The target is a DUF503 domain-containing protein from a Marinimicrobia bacterium.

Target sequence: MAVGILHLELRLLSPRSLKEKRSILKPLKNYLQKTHGVSVAEVEHQDSWQLTGLEIALVSNDRSFLQTALSQLSRSLENKFPVMLSREQVELR

Starting nanobody, numbered sequentially along its chain: EVQLVESGGGLVQAGESLRLSCAASGSISNVIMMGWYRQPPGKQREGVAAIGSQGQTIYAESVKGRFAISKANAKNTVYLQMNSLRPEDTAVYYCKVLGSEGAYWGQGTQVTVSS

Backbone model:
Amino acid sequence: MAVGILHLELRLLSPRSLKEKRSILKPLKNYLQKTHGVSVAEVEHQDSWQLTGLEIALVSNDRSFLQTALSQLSRSLENKFPVMLSREQVELR
Amino acid sequence: EVQLVESGGGLVQAGESLRLSCAASGSISNVIMMGWYRQPPGKQREGVAAIGSQGQTIYAESVKGRFAISKANAKNTVYLQMNSLRPEDTAVYYCKVLGSEGAYWGQGTQVTVSS
């Protein structure tokens, strides 16, 4: 049994307030949860309008599956939401 | 079907400038964002710059102050002005357009910066 954690830093297309930032992030978080079955939380840059740090978690007994599934999420987000990847890192525990 | 065509790549010396262009060969519904990505040799593709439908911009930290993204709305064309080029900017540069149905990517244009 392993826990995969994907650490993402995303730049957002210019929200003008924290409320606008949340209106971009809410559909993004719902997409991750519903489509990929992951848990997601914003853990860094909560006070920034243009930047968000997310942690995304997935549990499996297959470590190769965790690596592959988590590594594909950043591309999926960039192909669907107005975001640009700044950093990503997969951590298996 | 929409095709994105990049142009303006080439070989230049460090400190010189290049301007990349990308034009769409069709209609893309509700363009949300256009941008440039690059893949350096042996590395993963990374975002360089993006511009929104209202002119909002994003830049990677490594290119801020040196690169400028712009667009021509009537032509669905996006430009990347690259000034003060460095060997580290060497990569295949890809155009991307995000519309309501998803993203379209170009085939890429090579930029090589020699020291």

Every structure and binding effect described here is a computed prediction, and none has been measured.

Step 1 changes the binder's Ile32 to Val in CDR1, and Thr57 to Arg and Tyr59 to Phe in CDR2. Predicted binding is essentially unchanged. Ile32 rests against the target's Pro82, whereas the shorter Val only grazes the target's Leu13. Arg57 also brushes Leu13, and Phe59 stays at the edge of the interface, as Tyr does. These contacts appear to matter little, and the starting design remains the incumbent.

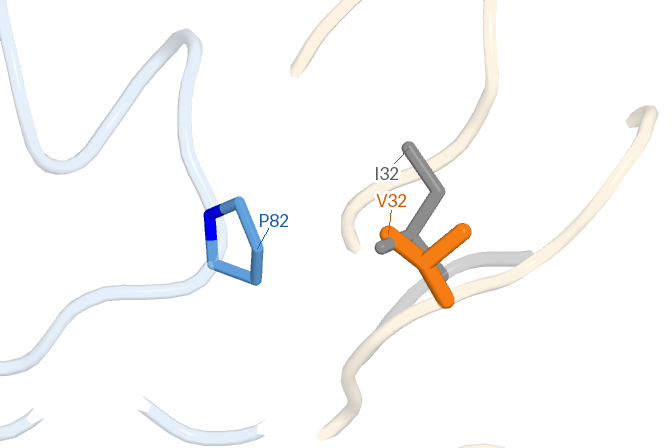
Ile32 to Val beside the target's Pro82, with the old side chain gray, the new one orange and target residues blue. In every panel, a dashed line is a polar contact in that particular model; the text follows the consensus of the predictions, so the two can differ.

Step 2 takes Thr57 to Asn, Ile58 to Pro and, in CDR3, Ala103 to Lys. The variant is predicted to bind far more weakly and has no reliable placement on the target. In the incumbent, Ile58 lies across the target's Arg11, Leu12, Leu13 and Met84, while Ala103 touches its Asn79. Proline could distort the CDR2 backbone, but the swaps cannot be judged separately.

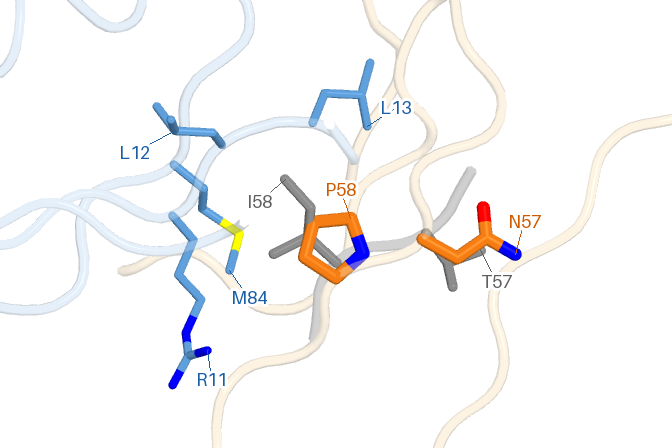
Ile58 to Pro and Thr57 to Asn, overlaid on the earlier pose near the target's Arg11, Leu12, Leu13 and Met84.

In step 3, Gly52 to Lys in CDR2 joins Ile58 to Leu and, in CDR3, Leu98 to Ile. Together they are predicted to diminish binding sharply, leaving the pose uncertain. The latter two swaps preserve hydrophobicity, though they alter the branching, and Leu98 normally fits against the target's Lys80, Phe81 and Pro82. The more drastic change is at Gly52, where a long, charged side chain may be unwelcome beside the target's Leu13.

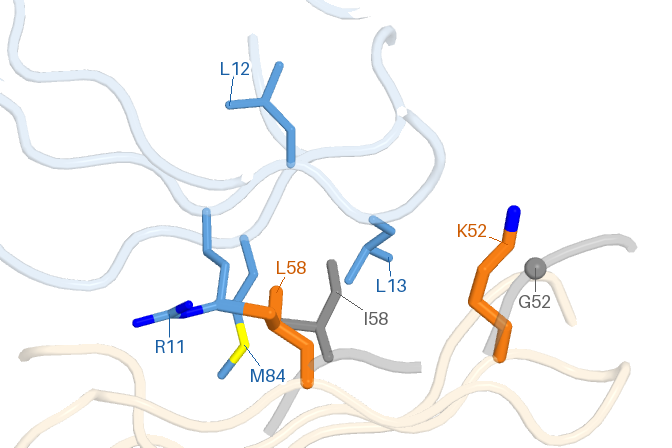
Ile58 to Leu and Gly52 to Lys near the target's Arg11, Leu12, Leu13 and Met84.

Step 4 combines Ile58 to Thr, Tyr59 to Ile and Leu98 to Trp, and is predicted to bind more weakly. Thr58 hydrogen-bonds to the target's Arg11 but gives up Leu12 and Met84, and Ile59 makes no lasting contact. Trp98 bonds to the backbone of the target's Glu78 and Phe81, keeping its packing with Pro82 alone. The salt bridge from the binder's Glu61 to the target's Arg11 also goes. The new hydrogen bonds, and some added packing on the target's Val83 and Met84, apparently fail to offset the losses.

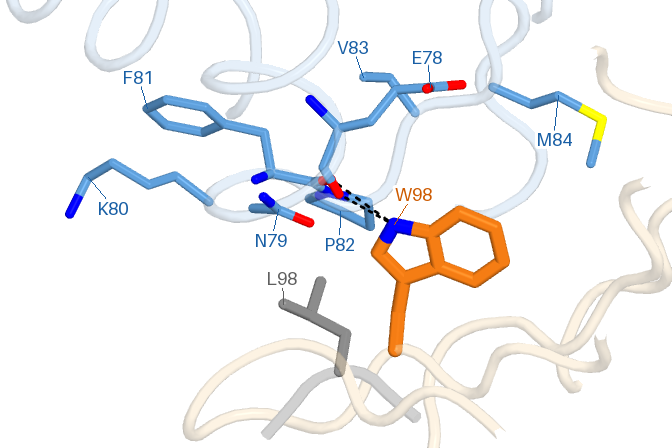
Leu98 to Trp beside the target's stretch from Glu78 to Met84.

Step 5 brings Ile32 to Met, Gly52 to Phe and Ile58 to Gln. A large drop in binding is predicted, and the complex cannot be modelled with confidence. Gln puts a polar amide where Ile covers a largely hydrophobic patch of the target. Phe adds a ring where the incumbent has no side chain, which may crowd the target's Leu13.

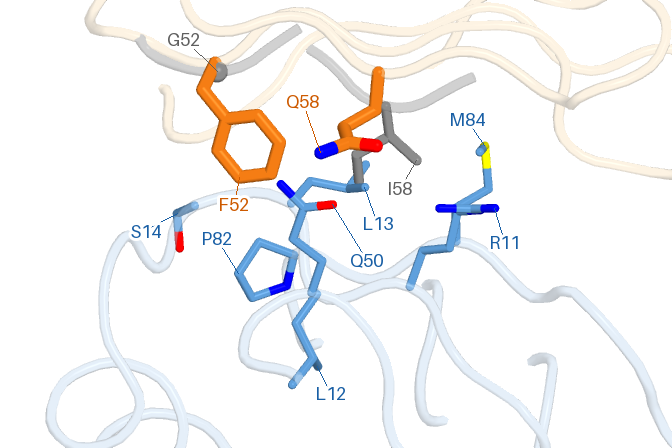
Ile58 to Gln and Gly52 to Phe, with target residues including Arg11, Leu13, Ser14 and Met84.

The swaps in step 6 are Met33 to Tyr in CDR1, Gln54 to Glu in CDR2 and Leu98 to Trp. They are predicted to diminish binding greatly, with no dependable pose. Met33 reaches both Leu13 and Pro82 on the target, a fit that a rigid ring may not reproduce. Gln54 hydrogen-bonds to the target's Arg16, so Glu might offer a salt bridge, but no benefit is visible in this combination.

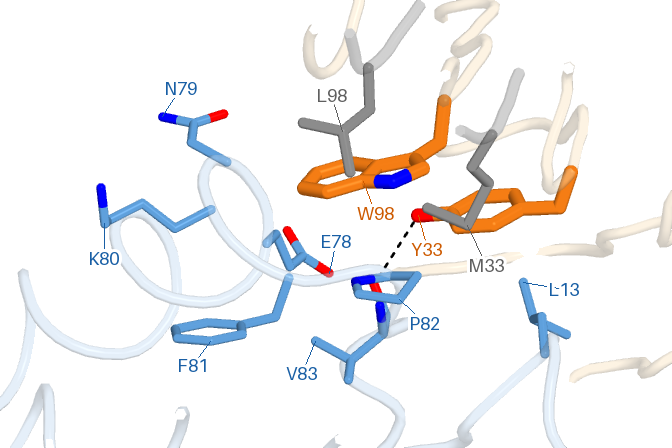
Leu98 to Trp and Met33 to Tyr near the target's Leu13 and its stretch from Glu78 to Val83.

Step 7 changes Ile32 to Tyr, Gly52 to Lys and Gln54 to Arg. This design is predicted to bind much more weakly, and its position on the target is unresolved. Tyr adds bulk beside the target's Pro82, and CDR2 gains positive charge near the target's Arg16. Both crowding and repulsion are plausible.

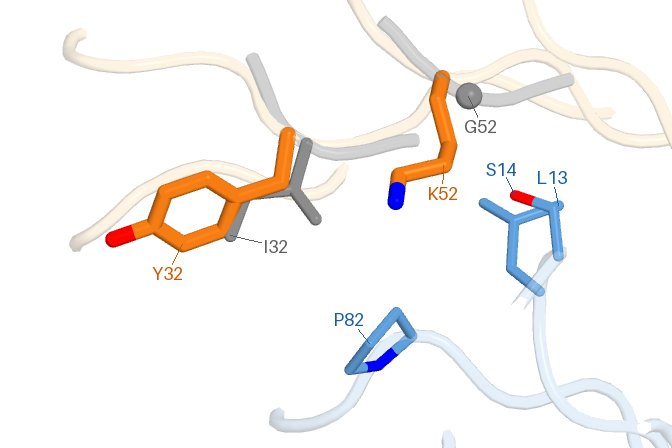
Gly52 to Lys and Ile32 to Tyr near the target's Leu13, Ser14 and Pro82.

Step 8 converts Ile32, Met33 and Ile58 each to Trp. The change is predicted to diminish binding severely, and no trustworthy pose emerges. The original residues all make hydrophobic contacts around the target's Leu13 or Pro82. Tryptophan is hydrophobic too, but this surface may lack room for so many large rings.

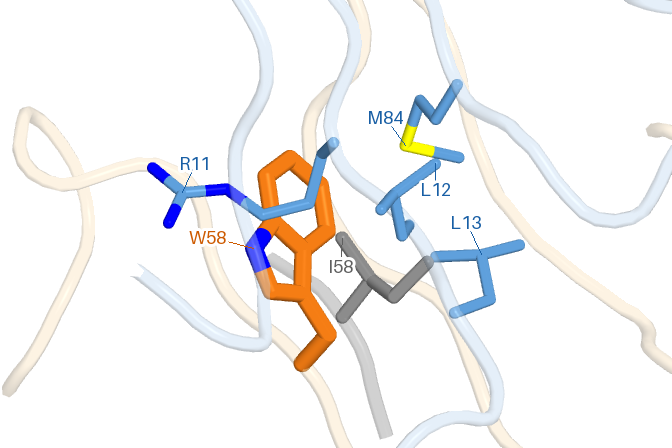
Ile58 to Trp beside the target's Arg11, Leu12, Leu13 and Met84.

Step 9 introduces Met33 to Phe, Gly52 to Asn and Ile58 to Met, and is predicted to bind far more weakly. Met58 keeps the partners of Ile, and Asn52 even adds contact with the target's Leu13 and a hydrogen bond to its Ser14. However, Phe33 loses the target's Pro82, and the binder's framework Tyr37 loses its hydrogen bond to the target's Glu78. Those losses may contribute, though the contacts do not fully explain so large a drop.

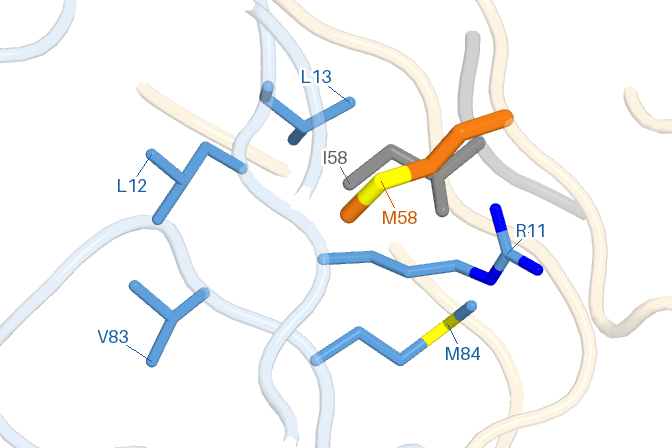
Ile58 to Met beside the target's Arg11, Leu12, Leu13, Val83 and Met84.

With Met33 to Trp, Gln56 to Tyr in CDR2 and Leu98 to Val, step 10 is predicted to diminish binding heavily. The modelled pose is unreliable. Met33 and Gln56 both lie against the target's Leu13 in the incumbent, so rings here may compete for space, while Val shortens the reach toward the target's Lys80 to Pro82. Every variant so far with an aromatic at position 33 fares badly, always alongside other swaps.

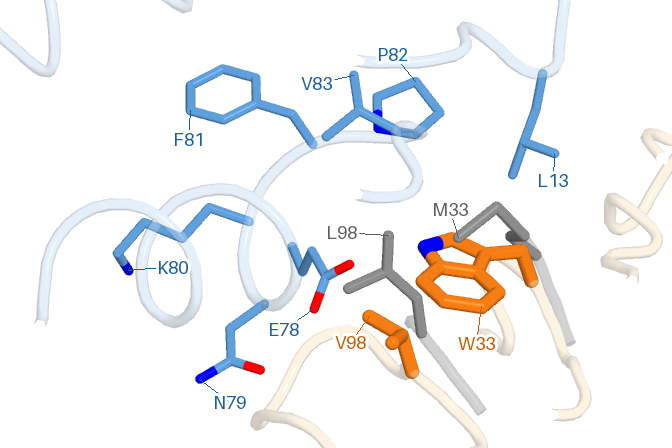
Met33 to Trp and Leu98 to Val near the target's Leu13 and its stretch from Glu78 to Val83.

Step 11 changes Ile32 to Ala, Leu98 to Ala and Ala103 to Val. The variant is predicted to bind more tightly and becomes the incumbent, carrying all three swaps forward. Ala32 leaves the target's Pro82 and only skims Ser14. Ala98 retains just Pro82, while Val103 extends from the target's Asn79 to Lys80 and Phe81, taking over surface that Leu98 covered.

The pose also shifts. The binder's Met33 trades the target's Leu13 for Met84, and the binder's Tyr37 exchanges its hydrogen bond to Glu78 for one to the Val83 backbone, while also meeting Met84. Redistributing bulk seems to let the nanobody settle more favorably, although no single swap can take the credit.

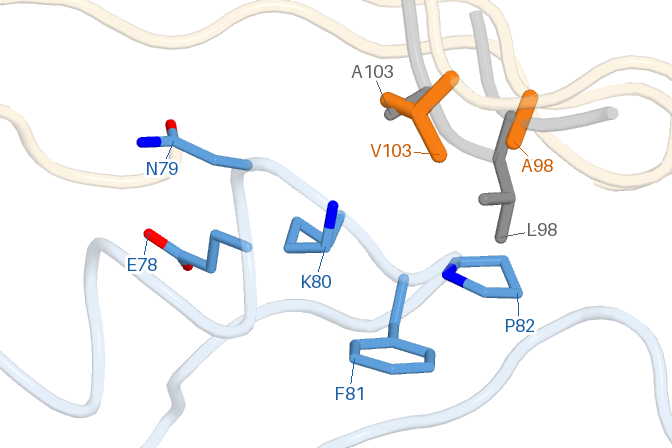
Ala103 to Val and Leu98 to Ala beside the target's Glu78 to Pro82, with the earlier binder superimposed on the variant's pose.

Step 12 makes Ala50 to Val, Gln56 to Trp and Tyr59 to Leu, all in CDR2. It is predicted to bind much more weakly than the new incumbent. Val50 touches the target's Leu13 as well as Met84, but the binder's Met33 and Tyr37 both lose Met84. Trp56 gives up a hydrogen bond to the target's Leu13 backbone and leans on its Gln50 instead, while Leu59 has no consistent partner. The added bulk may displace better contacts.

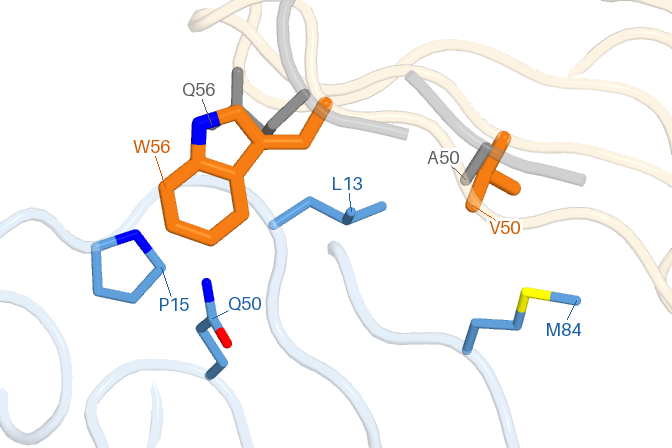
Ala50 to Val and Gln56 to Trp near the target's Leu13, Pro15, Gln50 and Met84.

In step 13, Ala50 to Gly, Gln54 to Leu and Ile58 to Asn leave predicted binding about level. Gly50 loosens its contact with the target's Met84, and Asn58 drops Leu13 and Met84 while hydrogen-bonding to Arg11. Meanwhile Leu54 settles against the target's Arg16, and the binder's Met33 regains Leu13. Gains and losses may cancel, and position 58 can evidently be polar in this setting. The incumbent stays.

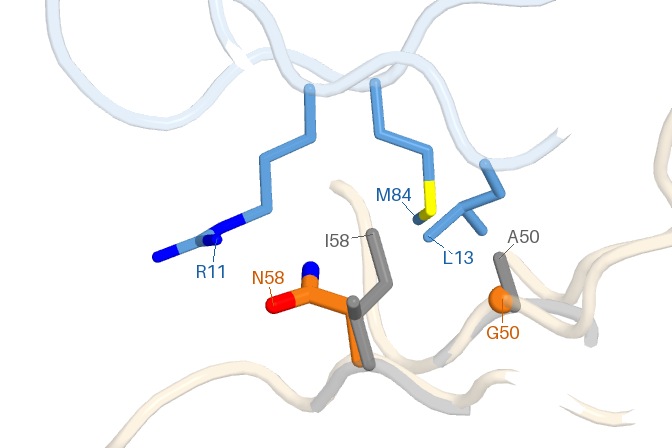
Ile58 to Asn and Ala50 to Gly near the target's Arg11, Leu13 and Met84.

Step 14 takes Gly52 to Tyr, Gln54 to Asp and Ile58 to Glu. These swaps are predicted to diminish binding steeply, and the binder finds no convincing position. The acids could in principle pair with the target's Arg16 and Arg11, but Glu58 would also put charge near Leu13 and Met84. Every replacement of Gly52 accompanies a large loss, which suggests, without proving, that a side chain there is costly.

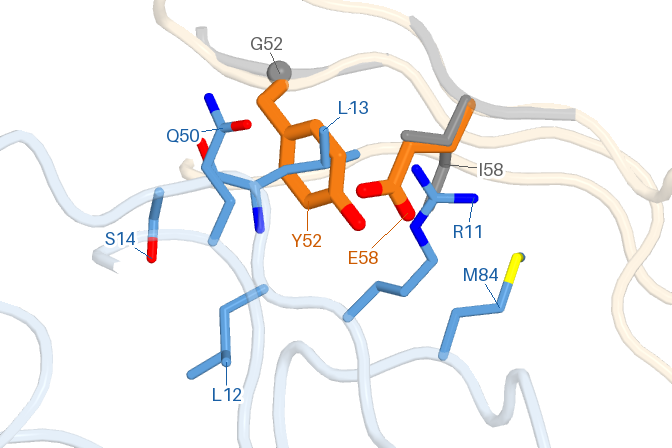
Ile58 to Glu and Gly52 to Tyr, overlaid on the earlier pose near the target's Arg11 to Ser14, Gln50 and Met84.

Step 15 changes Ala32 to Lys, Ile51 to Met in CDR2 and Ala98 to Gln. The result is predicted to bind far more weakly, with its pose in doubt. Ala32 and Ile51 have only glancing contacts with the target's Ser14 and Leu13, respectively, while Ala98 sits against its Pro82. Longer polar side chains at 32 and 98 may interfere with the shifted fit.

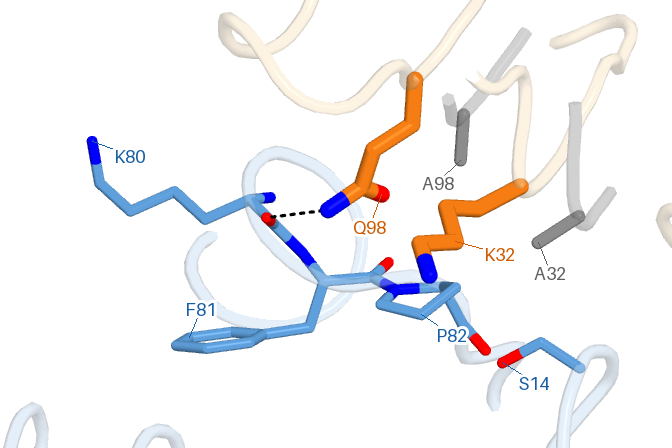
Ala98 to Gln and Ala32 to Lys near the target's Ser14, Lys80, Phe81 and Pro82.

Step 16 combines Ala32 to His, Ile58 to Tyr and Tyr59 to Glu. It is predicted to boost binding, and all three swaps pass into a new incumbent. His32 restores contact with the target's Pro82, and its backbone hydrogen-bonds to the target's Ser14. Tyr58 keeps the target's Arg11, Leu13 and Met84 and extends to Ser86, its flat ring apparently suiting these strand surfaces. Glu59 has no stable partner. The binder's Met33 adds the target's Leu12, Leu13 and Val83, so broader packing probably outweighs a lost hydrogen bond from the binder's Arg45 to the target's Arg75 backbone.

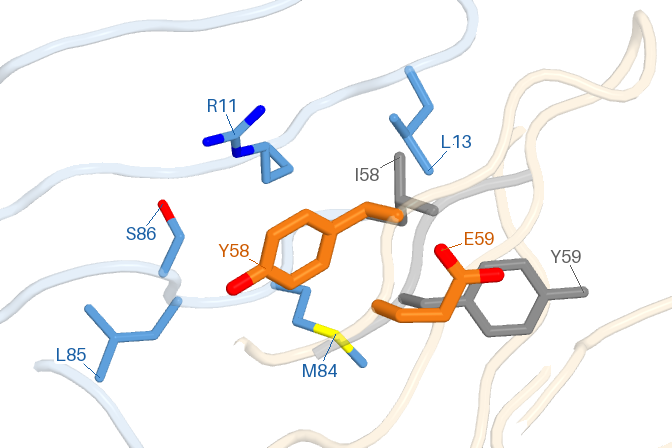
Ile58 to Tyr and Tyr59 to Glu near the target's Arg11, Leu13, Met84, Leu85 and Ser86.

Step 17 makes Ser53 to Ile in CDR2, Tyr58 to Arg and Val103 to Ile. It is predicted to diminish binding greatly, and no credible pose remains. Ser53 hydrogen-bonds to the target's Ser14 through both backbone and side chain, and Ile lacks the hydroxyl. Arg58 would bring like charge toward the target's Arg11, and Ile103 may overfill the space beside its Asn79 to Phe81. The incumbent is kept.

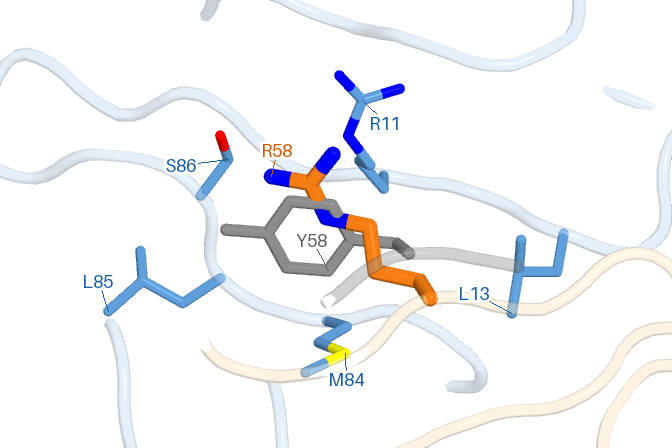
Tyr58 to Arg beside the target's Arg11, Leu13, Met84, Leu85 and Ser86.

The best design overall comes from step 16 and differs from the start by Ile32 to His, Ile58 to Tyr, Tyr59 to Glu, Leu98 to Ala and Ala103 to Val. It is predicted to bind far more tightly than the starting nanobody, with a confidently modelled interface.

Final sequence: EVQLVESGGGLVQAGESLRLSCAASGSISNVHMMGWYRQPPGKQREGVAAIGSQGQTYEAESVKGRFAISKANAKNTVYLQMNSLRPEDTAVYYCKVAGSEGVYWGQGTQVTVSS

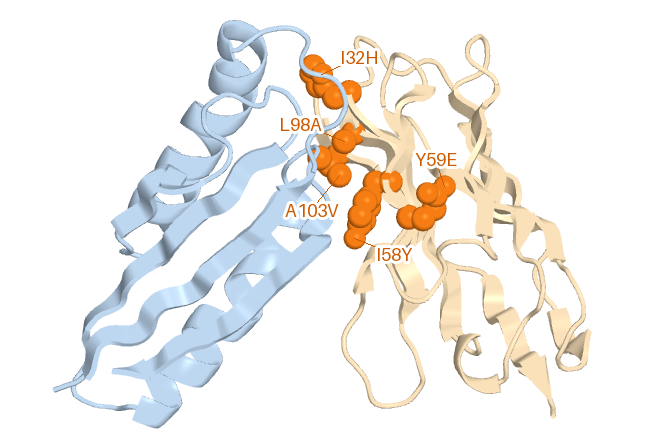
The whole final complex, with the target pale blue, the binder pale orange and the side chains that differ from the start as orange spheres.

The predictions favor a binder that covers the target's hydrophobic Leu13, Pro82 and Met84. A flexible Met at binder position 33 spans these, supported by His32 against Pro82, a small Ala50 against Met84 and Tyr58 across the neighboring strands. In CDR3, the favored pairing is a small Ala98 with a modestly larger Val103 against the target's Asn79 to Phe81. Polar groups secure this patch: the binder's Ser53 bonds to the target's Ser14, Gln56 to the Leu13 backbone, and Tyr37 and Lys96 to the backbone around Val83. Framework Gln44, Arg45 and Trp105 meet the target's helical Arg75 and Asn79.

The predictions argue for keeping Gly52 and avoiding aromatics at 33 and 56, charge at 54 and 58, and the loss of the Ser53 hydroxyl. Because every swap comes in a group, these are tendencies of combinations, and the ones favored here broaden the packing without crowding it.